Tuning a minibinder against a tRNA deaminase

The starting design is a helical minibinder of 63 residues, modelled against the tRNA(adenine(34)) deaminase of Oceanospirillaceae. All structures and changes in binding described here are computed, not measured.

Target: MDEYLSQGPASHCRDDIWARLCCQQALLALESGSYGVGAVIVDRSNELVCVAHNSVFSPGYQSGKHAEMEVLNILEQDFSHLKRHDLTLYVSLEPCLMCTGRILLSGIGQVRYLAKDKAGGFATHMHLLPPAWKNLASQLIVEHAKVDRFWSDLALTMVEEQSDQMRKKVVSAWQASVDERL

Starting binder: SLKIALLRLMLAAAGNPEAFRILMRFLESGDEDDLEELREIMEDLGERDIAEEFAEKYRKKNQ

Predicted starting complex, target first:
């Protein structure tokens, strides 16, 4: 406790530097009107490769533009020379079912999340996968990032901010699509 | 919004132990004196715009 108050949360845990960057990306997502989730890819030398954030509402409604999906798109487009298994994906919130599948197909060696997602997270439930997907999962290490509690709490707060408002935007997008068919 | 302004401020203050301590004290007290001290430390750190935006929104909500 006293050490925490005297030093602050900035960089006393292994992954705090990446947590800060994930939360910076999460804030950018919130500021642009999307879910507050950020993602960062780091190489085997612990150096930054690329960053992204959730963009499902930036613009319109694009259901697949989660932070993990966006950062993996950048990785595959701009950094295809890197050995996938050497890479670590940091993400502010535990990946959902969709993103877990994408991560498994990507060949990334490790995923480290800042905060567990009790309602929608899937990355800690790999035992529920069909056999072919379980084989992919055996090549992936999933763990909670080693970060100060401050970063985990901040990540959760950013996701919980405007959660009811985001749900309404999704429903509205679904209804607008139906109306346009008429 | 006030909540987004607070999140921006929390992220900026996390990089400086003194600013972080002052932020935590203000969050517990809600006192105008602590808010002014927070504004001053953030200005010294080059984060004047973040601190002023938060202070303005906070004071409006508490009129």
């Amino acid at each position: 406790m006293d050490e925490y108050l005297s030093q602050g949360p900035a960089s006393h845990c292994r992954d705090d530097i990446w947590a800060r960057l994930c939360c910076q990306q999460a804030l950018l997502a919130l500021e642009s009107g999307s879910y507050g989730v950020g993602a960062v890819i780091v190489d085997r030398s612990n150096e930054l490769v690329c960053v992204a954030h959730n963009s499902v509402f930036s613009p319109g409604y694009q259901s697949g533009k989660h932070a993990e999906m966006e950062v993996l798109n950048i990785l595959e487009q701009d950094f295809s020379h890197l050995k996938r298994h050497d890479l670590t994906l940091y993400v502010s919130l535990e990946p959902c079912l969709m993103c877990t599948g994408r991560i498994l197909l990507s060949g990334i060696g490790q995923v480290r999340y800042l905060a567990k997602d009790k309602a929608g997270g899937f990355a800690t439930h790999m035992h529920l996968l069909p056999p072919a997907w379980k084989n992919l999962a055996s090549q992936l290490i999933v763990e909670h990032a080693k970060v100060d509690r401050f970063w985990s709490d901040l990540a959760l707060t950013m996701v919980e901010e405007q959660s009811d408002q985001m749900r309404k935007k999704v429903v509205s997008a679904w209804q607008a699509s139906v109306d346009e068919r008429l | 919004s006030l909540k987004i302004a607070l999140l921006r401020l929390m992220l900026a203050a996390a990089g400086n132990p003194e600013a972080f301590r002052i932020l935590m004290r203000f969050l517990e007290s809600g006192d105008e004196d602590d808010l002014e001290e927070l504004r001053e430390i953030m200005e010294d750190l080059g984060e004047r715009d973040i601190a002023e935006e938060f202070a303005e929104k906070y004071r409006k909500k508490n009129q």

The binder's first helix makes most of the contact. Its K3 rests on target E161, L7 on M158, M10 on F150, and A14 on F150 and W151. Binder L11 sits among target C23, Q24, L27 and W151, while R8 lies against L27 and forms a salt bridge with E31. From the second helix, F20 meets target Y4, G8, P9 and F150.

Every mutation is in the binder, and each variant is compared with the reference, the best design so far.

1. Would you expect I4T, A14F and F20E together to destabilise the complex? Yes, it is likely much less stable, and no reliable pose emerges. I4 only grazes the target, but A14 and F20 both lie against target F150. Crowding at 14 or a charge replacing the ring at 20 could each be responsible.

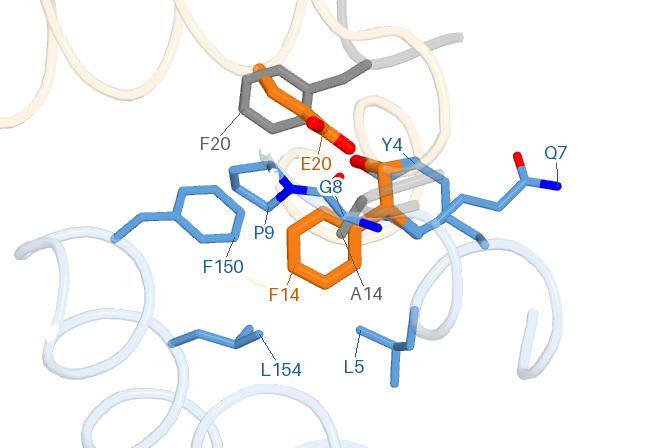
A14F and F20E near target P9 and F150, with old side chains gray, new ones orange and target residues blue. These views use one predicted model apiece and draw its polar contacts as dashes; the text follows the consensus of the predictions, so the two can differ.

2. What is the expected effect of K3R with I4K? Binding is expected to fall sharply, with no dependable placement. Arginine keeps the positive charge beside target E161, whereas lysine at 4 adds one near the hydrophobic L27 and L30, plausibly the more disruptive change.

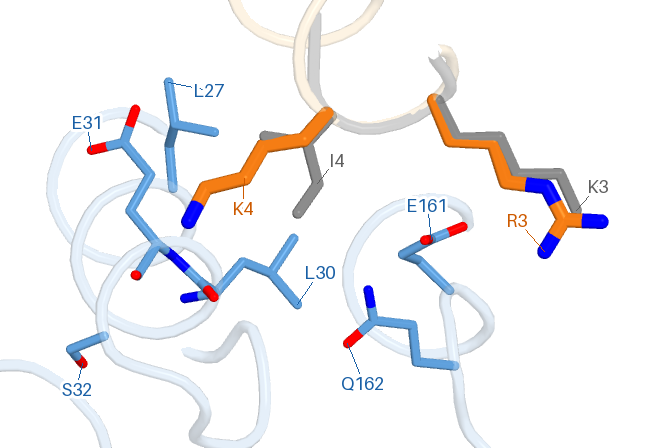
K3R and I4K laid onto the reference pose, near target L27, L30 and E161.

3. Is M10K predicted to bind more strongly? Yes, it appears to, and it becomes the reference. Methionine touches target F150; lysine keeps that contact and adds L154. Its hydrocarbon stem may cover these residues while its charged tip stays in water.

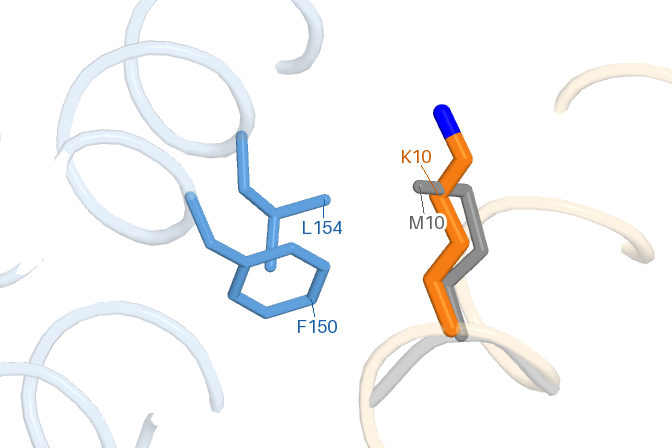
M10K beside target F150 and L154.

4. Would R8L destabilise the complex? Yes, probably severely, and the pose becomes uncertain. Leucine could in principle still lie against target L27, but it cannot reproduce arginine's salt bridge to E31.

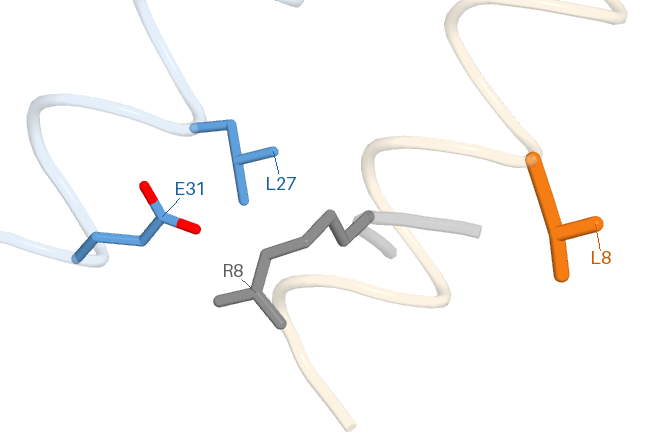
R8L overlaid on the reference pose, with target L27 and E31.

5. What should R8N do to binding? It is expected to weaken it greatly, leaving no clear binding mode. Asparagine is polar but short and neutral. Taken with R8L, this suggests that target L27 and E31 favor arginine's reach and charge.

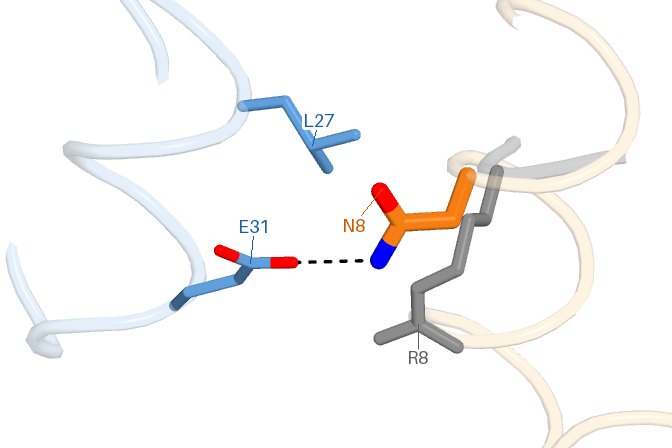
R8N near target L27 and E31.

6. Is F20I predicted to bind more tightly? No, it appears to bind more weakly. In the reference, phenylalanine contacts target P9 and F150; isoleucine retains only F150. A flat ring probably bridges them better than a branched chain.

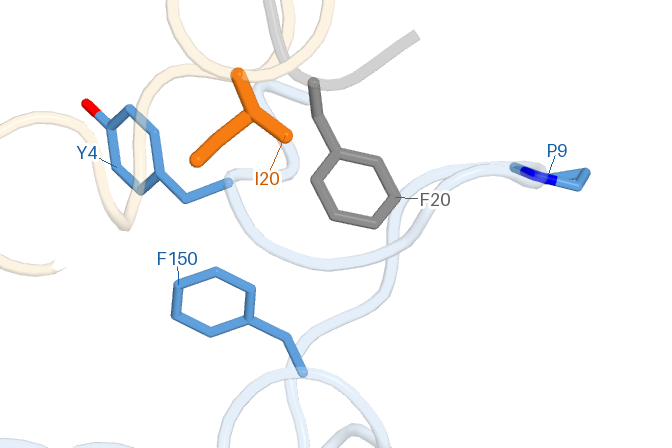
F20I with target Y4, P9 and F150.

7. Would you expect K3M to destabilise the complex? No, stability likely stays about the same, and the reference stands. Methionine leans on target E161 as lysine does, suggesting that lysine's charge contributes little here.

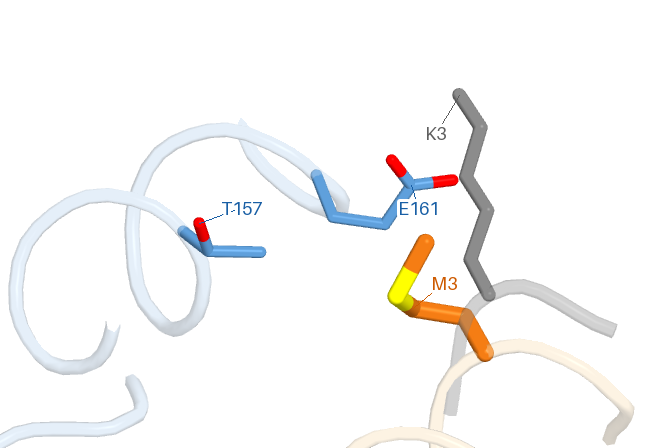
K3M beside target T157 and E161.

8. What is the expected effect of K3R, L7I and F20H? Binding is expected to improve, and all three carry forward. R3 adds a salt bridge to its contact with target E161. I7 keeps leucine's contacts with T157 and M158 and also reaches L154, while H20 preserves a ring against P9 and F150. No single mutation can be credited, but this result casts further suspicion on I4K in variant 2.

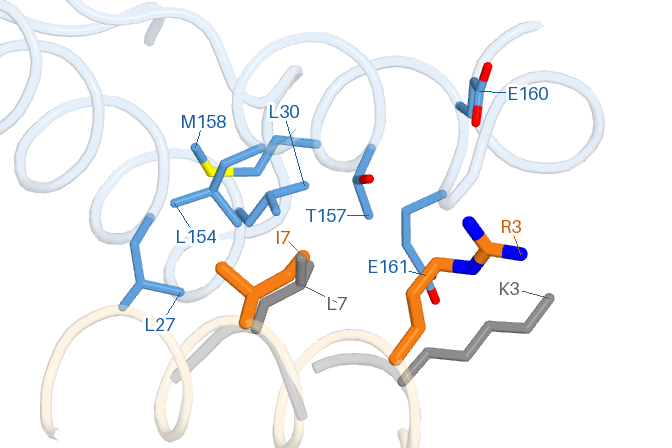
L7I and K3R near target L154, T157, M158 and E161.

9. Is the R21E and R39I variant predicted to bind more strongly? Yes, it appears to, and it becomes the reference. Neither position, in the second and third helices respectively, steadily touches the target before or after. Elsewhere, binder I4 settles on target L30 and L11 gains a backbone hydrogen bond to R20, while I7 loses L154 and K10 loses F150. These shifts do not clearly explain the gain.

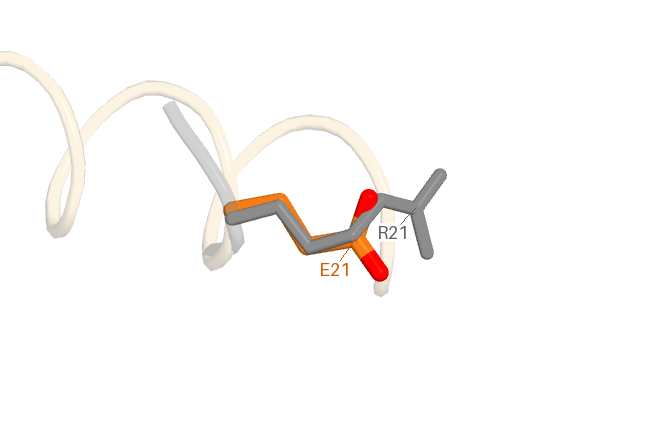
R21E, with no target residue close enough to draw.

10. Would K10P with L11V destabilise the complex? Yes, likely by a wide margin, and no trustworthy pose remains. Proline may distort the first helix and lacks lysine's reach toward target L154. Valine may underfill leucine's place among target C23, Q24, L27 and W151.

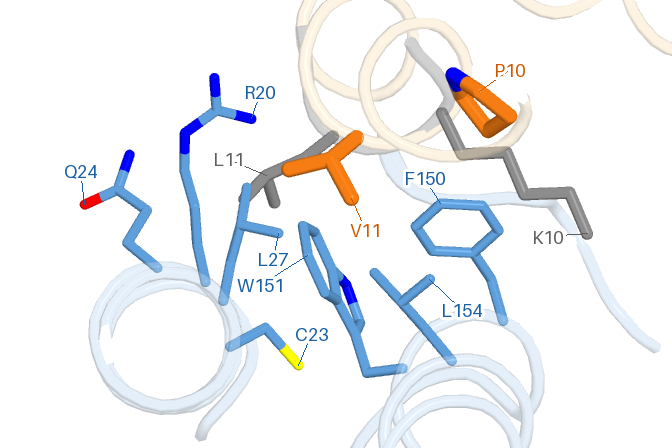
K10P and L11V superimposed on the reference pose, near target L27, W151 and L154.

11. How are R8H and H20I expected to affect binding? They are expected to diminish it greatly, and the binder's position is unresolved. Short, mostly neutral histidine is a poor substitute in the salt bridge to target E31, and isoleucine removes the ring beside P9. Both echo earlier losses at these positions.

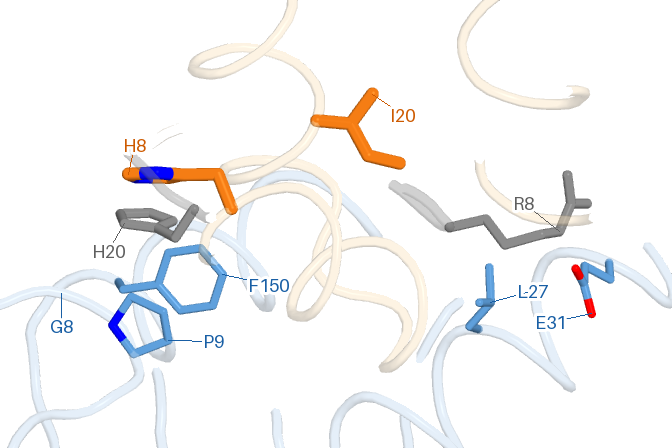
R8H and H20I laid onto the reference pose, with target P9, L27, E31 and F150.

12. Are L11M, A14S and P17M predicted to strengthen binding? No, it appears much weaker. M11 gains target L154 but loses L27 and the backbone bond to R20. S14 hydrogen-bonds to R20 and keeps F150, but gives up P9 and W151. M17 rests on P9, where proline only brushed target A10. The new contacts apparently fail to make up for those lost.

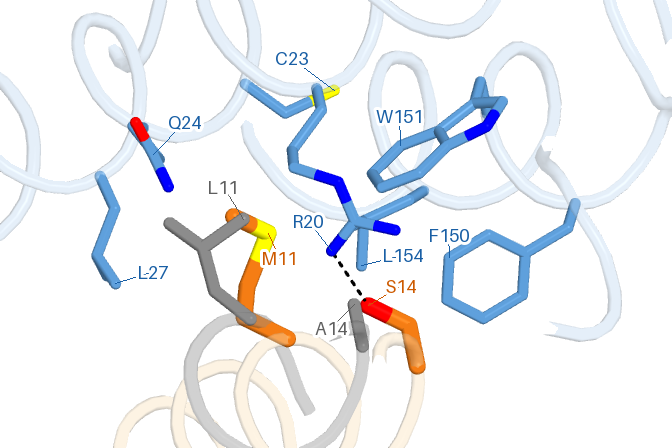
L11M and A14S among target R20, L27, F150 and W151.

13. Would you expect L11H with H20K to destabilise the complex? Yes, probably drastically, with no convincing pose. Histidine brings polarity to leucine's largely hydrophobic site by target L27 and W151, and lysine replaces the ring against P9 and F150. Either could be costly.

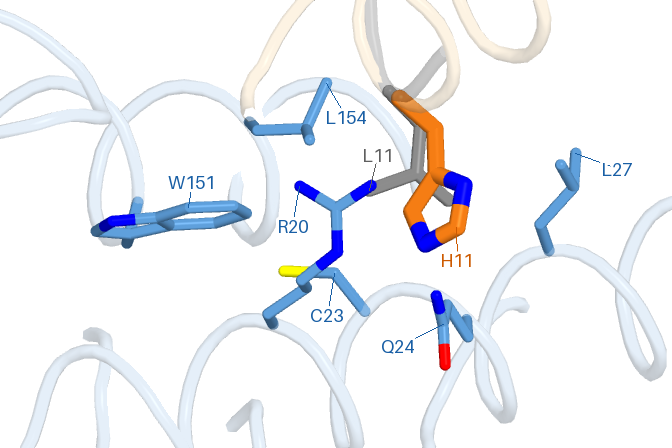
L11H overlaid on the reference pose, near target C23, Q24, L27 and W151.

14. What is the expected effect of I7V with L11E? Binding is expected to drop steeply, and the binder cannot be placed reliably. Valine shortens the side chain facing target T157 and M158. Glutamate would put a charge beside L27 and W151, probably the greater penalty.

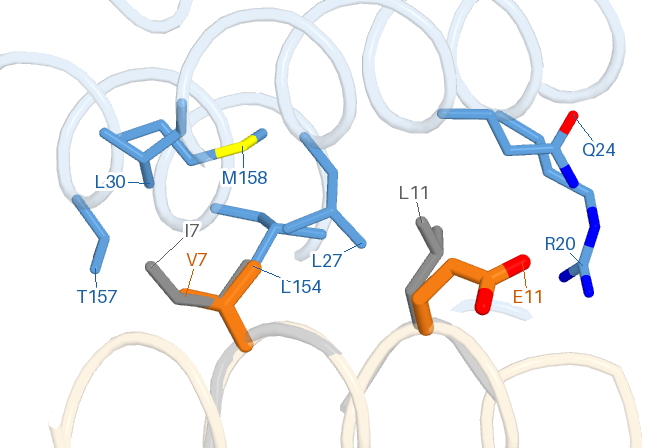
I7V and L11E superimposed on the reference pose, near target L27, T157 and M158.

15. Is the R3Y, R8N and A14I variant predicted to bind more strongly? No, it appears far weaker, without a settled pose. The replaced arginines form salt bridges with target E161 and E31, and R3 also hydrogen-bonds to the T157 backbone. Isoleucine may crowd F150 and W151, though R8N alone is already very damaging in variant 5.

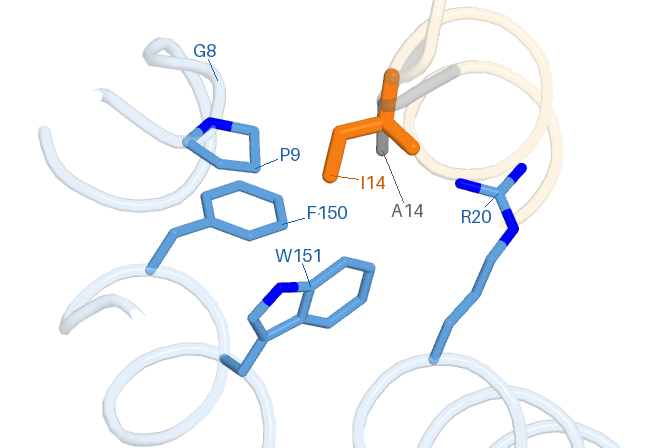
A14I near target P9, F150 and W151.

16. Would A14S destabilise the complex? Yes, it is likely far less stable. Serine keeps target F150 and touches G8, but loses alanine's contacts with P9 and W151. The binder's R3 salt bridge to E161 and L11 backbone bond to R20 also disappear. Even a small hydroxyl seems unwelcome in this nonpolar spot, which may help explain variant 12.

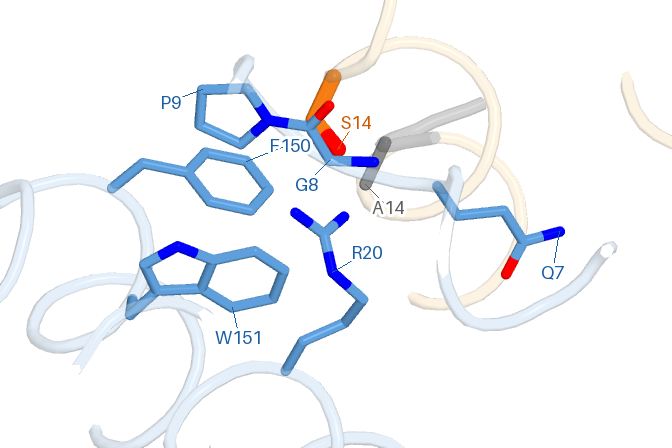
A14S with target G8, P9, F150 and W151.

The best design overall is variant 9, carrying K3R, L7I, M10K, F20H, R21E and R39I. It is predicted to bind far better than the start, with a confidently modelled interface.

Final binder: SLRIALIRLKLAAAGNPEAHEILMRFLESGDEDDLEELIEIMEDLGERDIAEEFAEKYRKKNQ

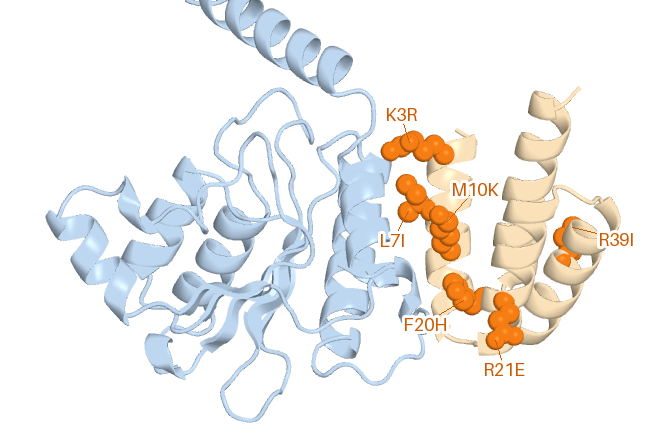
The final complex, with the target pale blue, the binder pale orange and side chains changed from the start as orange spheres.

For this target, the predictions favor an unbroken first helix with arginine at 8, reaching target E31, and alanine at 14, close against P9, F150 and W151. Leucine at 11 appears to suit the site by target L27 and W151, although its replacements are tested only alongside other mutations. Position 20 favors a ring, phenylalanine or histidine, against target P9 and F150.

Around these, the best model has isoleucines at 4 and 7 on target L30 and M158 respectively, lysine at 10 on L154, and arginine at 3 paired with E161, though position 3 also tolerates methionine. The predictions argue against short or neutral replacements at 8, polarity or bulk at 14, and loss of the ring at 20. More tentatively, they disfavor polar residues at 11, a charge at 4 and proline within the first helix.